Substitutions in an antibody Fv against phthalate dioxygenase reductase

The starting design was an antibody Fv modelled against the FAD-binding FR-type domain of Burkholderia cepacia phthalate dioxygenase reductase.

Target: DGFLRLKIASKEKIARDIWSFELTDPQGAPLPPFEAGANLTVAVPNGSRRTYSLCNDSQERNRYVIAVKRDSNGRGGSISFIDDTSEGDAVEVSLPRNEFPLD

Starting design: VH: QVQLVQSGAEVKKPGSSVKVSCKASGGSFSNHELSWVRQAPGQGLEYLGYIFAFLDDTNYNEKFKGRVTITADKSTSTAYMELSSLRSEDTAVYYCARAPRVDSKDPDDNFVWGQGTMVTVSS VL: DVVMTQSPLSLPVTLGQPASISCRSSQSVLDSNGDNGLNWFQQRPGQSPRRLIYKASNRDSGVPDRFSGSGSGTDFTLKISRVEAEDVGVYYCMQDLHFPETFGQGTKLEIK

All structures and binding effects here came from computation, not experiment. Numbering is sequential along each chain, and binder residues are marked heavy or light.

In CDR-H2, heavy F52, F54 and L55 covered a mostly nonpolar surface formed by target I14, A15, I18, S53, C55 and A67. CDR-H3 ran alongside target K13 and I14, making backbone hydrogen bonds. Salt bridges joined heavy D57 to target K69, heavy R101 to target E12, and both heavy E33 and light E101 to target R16. Each design below was built from, and compared with, the best so far, called the parent.

1. Heavy F54→Y, L55→Y and V102→I weakened predicted binding. The tyrosines hydrogen-bonded to the target backbone and the isoleucine reached target R16, but heavy D57 lost its packing against target K69, and heavy D103 lost a hydrogen bond to target K13. Added bulk may have disturbed neighbours, though no single substitution could be blamed.

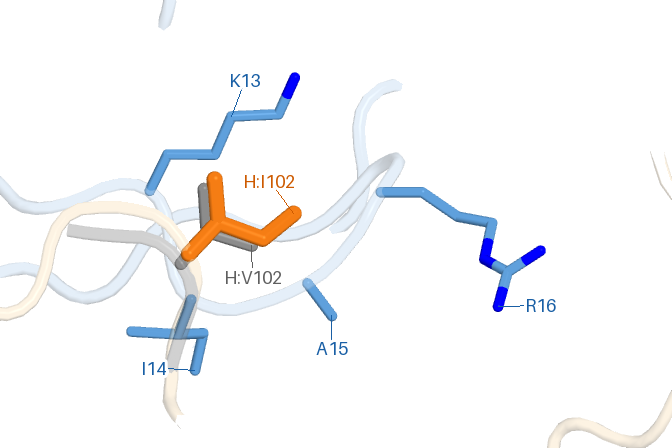
Heavy V102→I beside target K13 to R16, with the old side chain gray, the new one orange and target residues blue. The close-ups each come from a single predicted structure, whose polar contacts are dashed; the text follows the consensus of the predictions, so the two can differ.

2. Heavy F54→Y alone left predicted binding about the same. The ring stayed on target C55 and hydrogen-bonded to its backbone but left target S53, apparently an even trade.

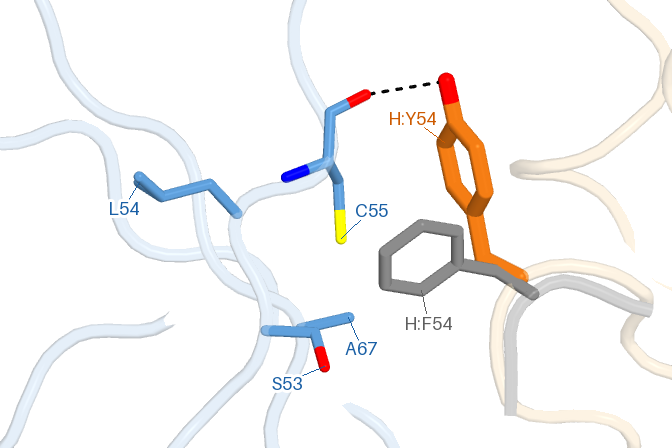
Heavy F54→Y with target S53, L54, C55 and A67.

3. With heavy D57→Y, predicted binding was far weaker. Tyrosine still lay against target K69 but could not replace the salt bridge, suggesting that this lysine needed a well-placed polar partner. The bridge from heavy R101 to target E12 also disappeared.

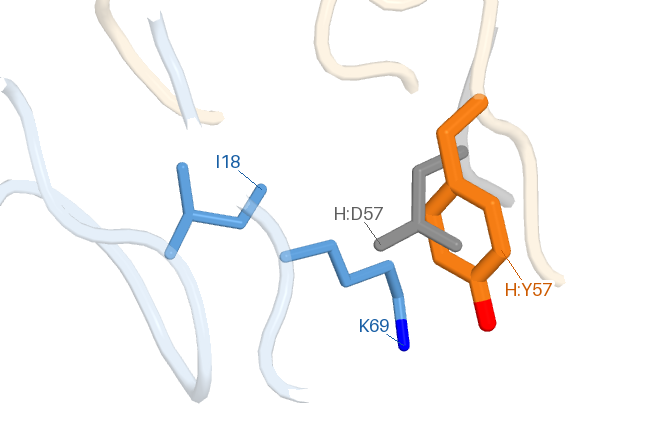
Heavy D57→Y with target I18 and K69.

4. Heavy L55→F made predicted binding slightly weaker. The ring kept leucine's contacts with target I18 and A67 and extended to target K69, where heavy D57 lost its packing. Design 1 showed the same exchange, so an aromatic here may have crowded the charge pair.

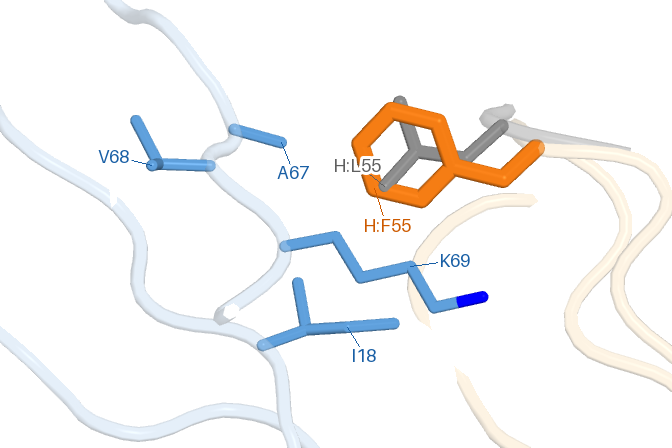
Heavy L55→F with target I18, A67, V68 and K69.

5. Heavy E33→Y with F54→I gave weaker predicted binding. Tyrosine traded the salt bridge to target R16 for packing and a hydrogen bond to target D17, while isoleucine held target C55 but not S53. Heavy D57 also ended up near the like-charged target D17. Either substitution could have been responsible.

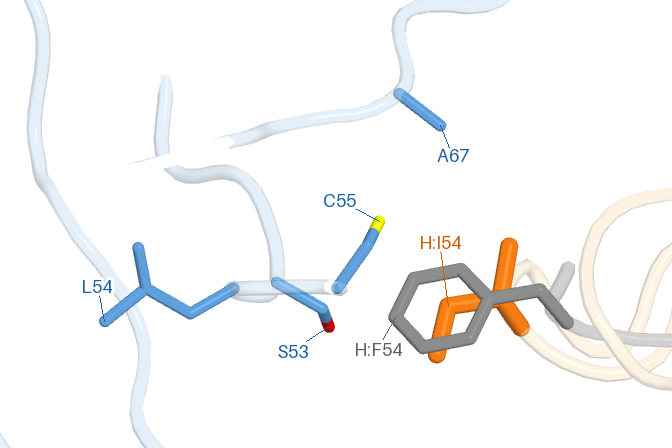
Heavy F54→I with target S53, L54, C55 and A67.

6. Combining heavy R101→T and D103→N weakened predicted binding. Threonine stayed against target I14 without the bridge to target E12. Asparagine kept a hydrogen bond to target K13 but lost aspartate's packing and backbone pairing, which perhaps loosened the loop.

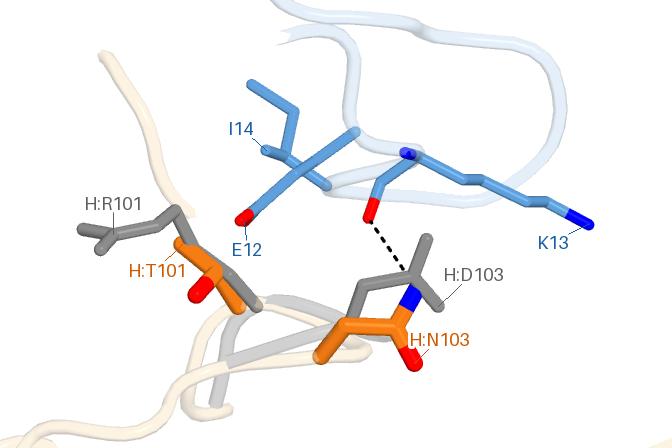
Heavy R101→T and D103→N with target E12, K13 and I14.

7. After heavy E33→A, D57→N and D103→N, predicted binding was essentially unchanged. Heavy N57 hydrogen-bonded to target K69 in place of the salt bridge, while heavy N103 only grazed target K13. Target R16 lost its heavy-chain acid but gained light D96, L97 and F99, which may have compensated.

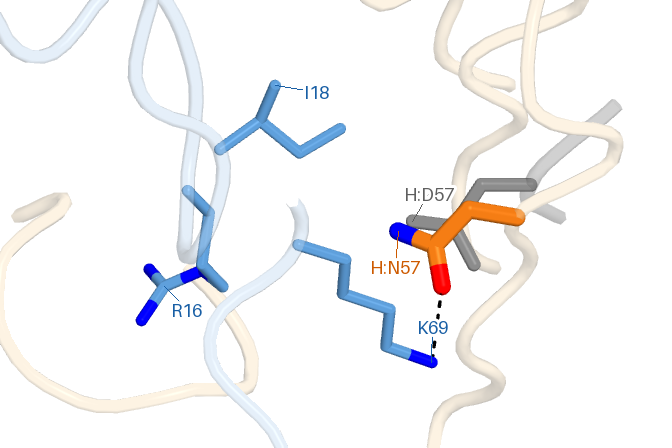
Heavy D57→N with target R16, I18 and K69.

8. Heavy V102→Y plus light E101→Q made little difference to predicted binding. Tyrosine reproduced valine's contacts with target K13, I14 and A15. Target R16 lost its salt bridges, possibly offset by new packing and a backbone hydrogen bond from light D96.

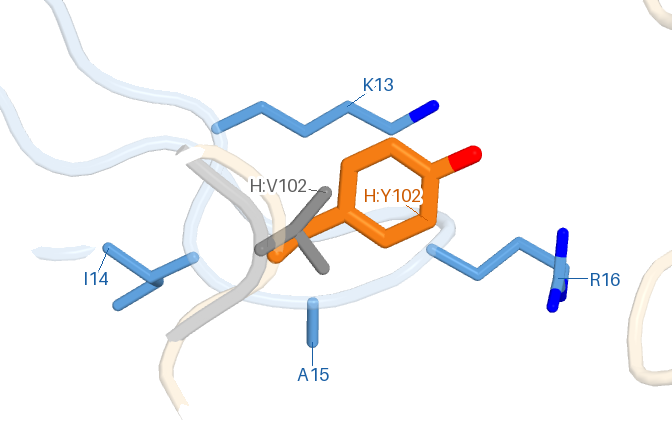
Heavy V102→Y with target K13, I14, A15 and R16.

9. Heavy R101→Y kept predicted binding level with the parent. The ring rested on target E12 and I14, heavy K105 found a salt bridge to target E87, and heavy V102 let go of target I14. The arginine's own bridge therefore seemed replaceable.

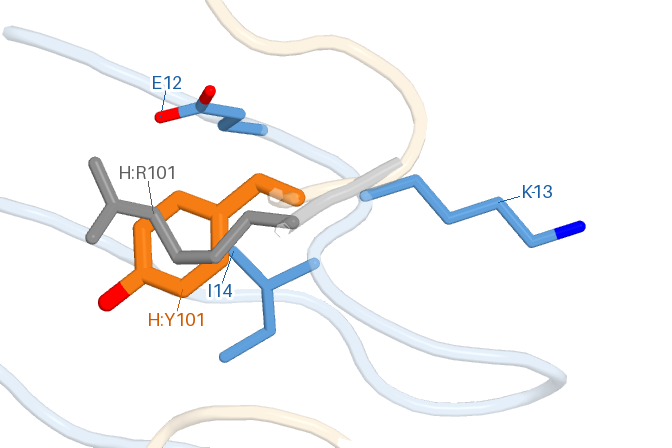
Heavy R101→Y with target E12, K13 and I14.

10. Heavy F52→L led to weaker predicted binding. Leucine reached target I14 and I18 but no longer A15, and heavy F54 slipped off target S53. The broad ring probably filled this nonpolar patch better.

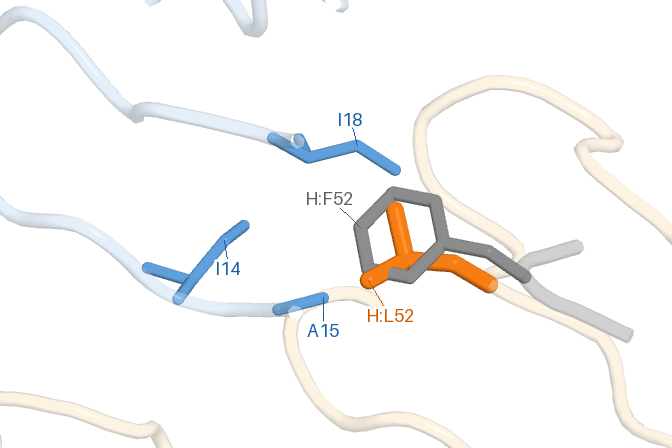
Heavy F52→L with target I14, A15 and I18.

11. With heavy E33→Q and R101→A, predicted binding was slightly stronger, and this design became the parent. Both positions gave up salt bridges, though alanine still touched target I14. Target R16 left heavy Y50 and picked up light D96 and F99. Charged groups are costly to strip of water, so the lost bridges may have been worth little.

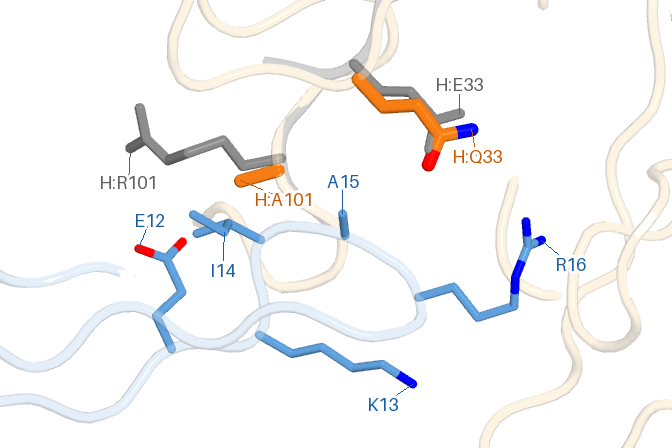
Heavy E33→Q and R101→A with target E12 to R16.

12. Heavy N31→L, P100→L and F111→D strengthened predicted binding slightly and were carried forward. Where asparagine had only brushed target I14, heavy L31 settled against target C55, plausibly extending the hydrophobic contact. The other two made no lasting target contact. Heavy Q33 and Y50 engaged target R16, while heavy V102 lost its backbone pairing. The credit could not be divided among the substitutions.

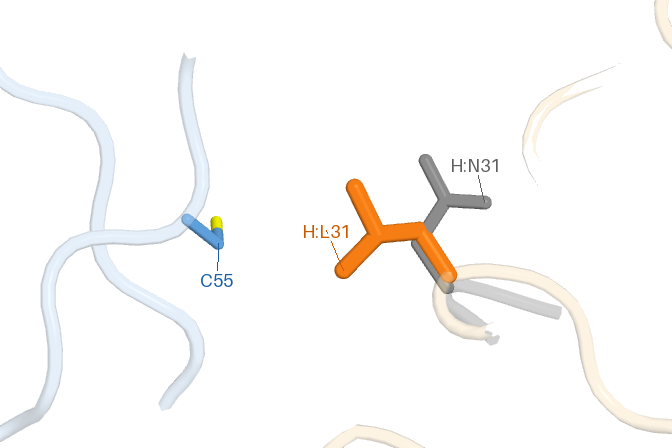
Heavy N31→L with target C55.

13. Light E101→Q alone made predicted binding far weaker. The salt bridge to target R16 vanished, along with that arginine's contacts to heavy Y50 and light D96. Design 8 had tolerated this substitution, but in a different sequence, where light D96 gained a hold on the arginine. Here, apparently, nothing compensated.

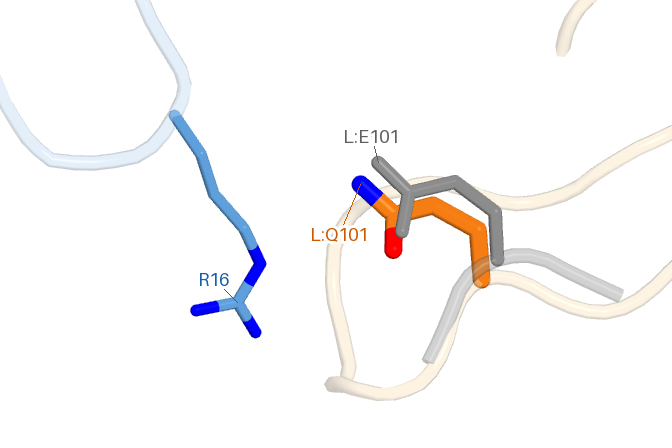
Light E101→Q with target R16.

14. Heavy D111→E probably weakened predicted binding. Neither acid touched the target consistently, and a new salt bridge from heavy K74 to target D103 did not explain a loss.

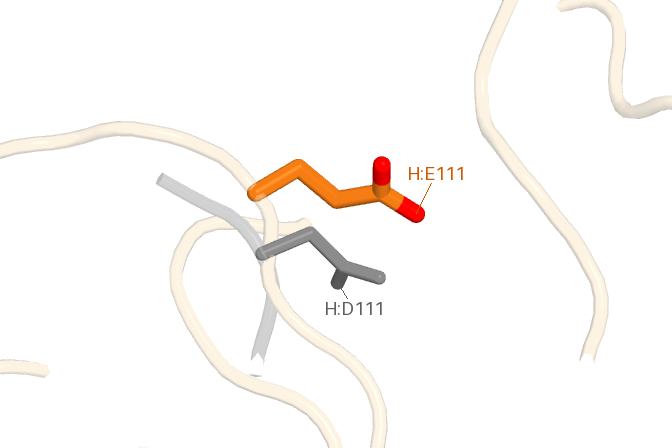
Heavy D111→E, with no target residue near enough to draw.

15. Heavy A99→N gave stronger predicted binding and a new parent. Neither residue held the target directly, but nearby heavy A101 gained a backbone hydrogen bond to target K13 and nestled against target A15 and R16. The asparagine likely acted by reshaping CDR-H3.

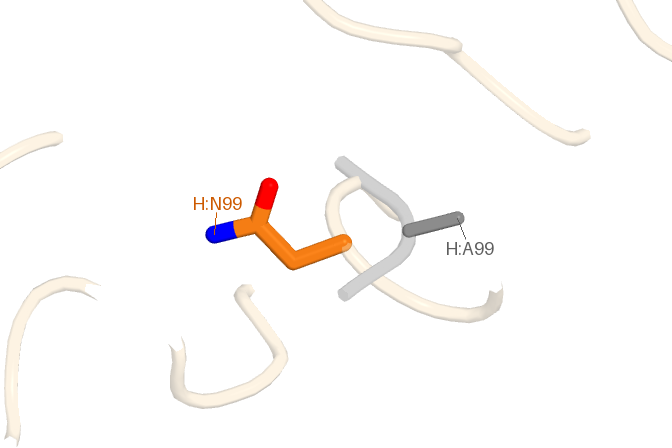
Heavy A99→N, with no target residue in drawing range.

16. On this parent, heavy F54→Y weakened predicted binding. As in design 2, the ring kept target C55 and lost S53, but its hydrogen bond now went to the backbone of target L54. Heavy A101 also lost its bond to target K13, which may explain the different outcome.

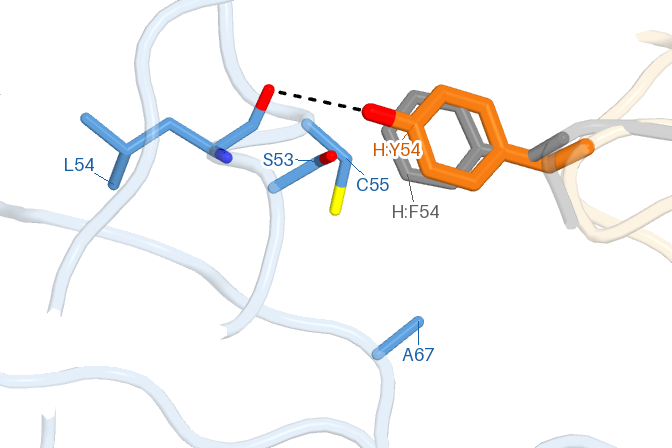
Heavy F54→Y with target S53, L54, C55 and A67.

17. Heavy N99→D left predicted binding much the same, so asparagine stayed. The position remained off the target, while heavy L55 regained target A67. A small polar side chain, charged or not, seemed to serve.

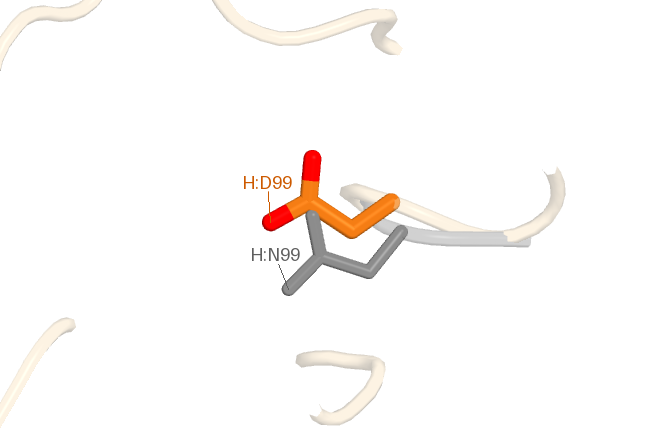
Heavy N99→D, with no target residue close enough to show.

18. Heavy F52→Y together with light F99→Y made predicted binding far weaker. The phenylalanines had covered target I14, A15 and I18, and target R16, respectively, but the new design could not be placed reliably. Burying a hydroxyl may have been costly, though there were no trustworthy contacts to check.

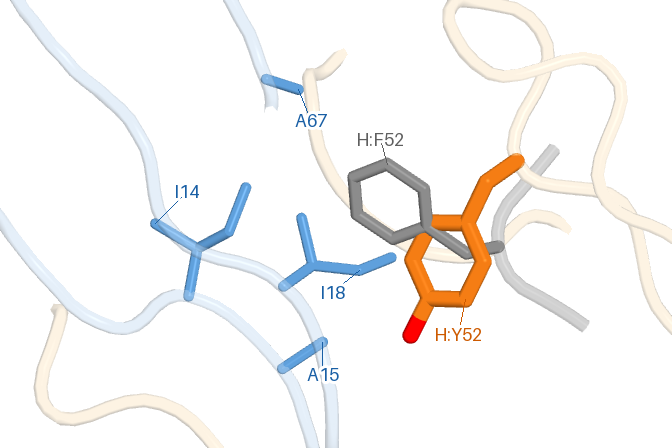
Heavy F52→Y with target I14, A15, I18 and A67.

The best overall was design 15, with far stronger predicted binding than the start and a confidently modelled interface. It carried heavy N31→L, E33→Q, A99→N, P100→L, R101→A and F111→D, with the light chain unchanged.

Final design: VH: QVQLVQSGAEVKKPGSSVKVSCKASGGSFSLHQLSWVRQAPGQGLEYLGYIFAFLDDTNYNEKFKGRVTITADKSTSTAYMELSSLRSEDTAVYYCARNLAVDSKDPDDNDVWGQGTMVTVSS VL: DVVMTQSPLSLPVTLGQPASISCRSSQSVLDSNGDNGLNWFQQRPGQSPRRLIYKASNRDSGVPDRFSGSGSGTDFTLKISRVEAEDVGVYYCMQDLHFPETFGQGTKLEIK

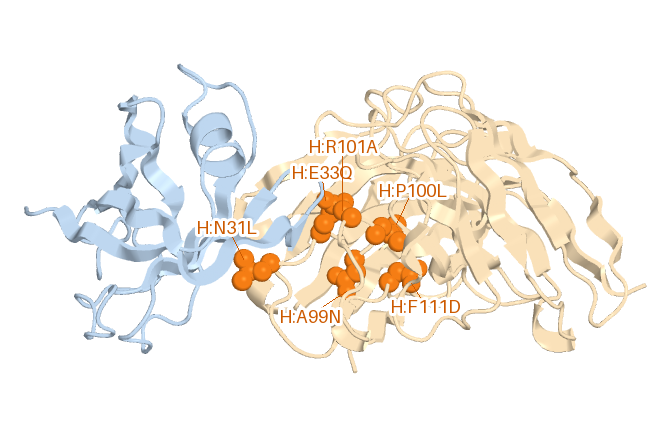
The final complex, with the target pale blue, the binder pale orange and side chains that differ from the start as orange spheres.

For this target, the predictions favored hydrophobic cover over target I14, A15, I18 and C55: phenylalanine at heavy 52 and 54, and leucine at heavy 55 and perhaps 31. They favored acids at heavy 57 for target K69 and at light 101 for target R16, with heavy Y50 and light F99 flanking that arginine. In CDR-H3, alanine sufficed at heavy 101, supported by asparagine or aspartate at heavy 99, and the original salt bridges from heavy 33 and 101 were dispensable. The predictions argued against shrinking heavy F52, enlarging heavy L55, adding hydroxyls to the interface phenylalanines, or removing either key acid without giving its target partner another polar contact.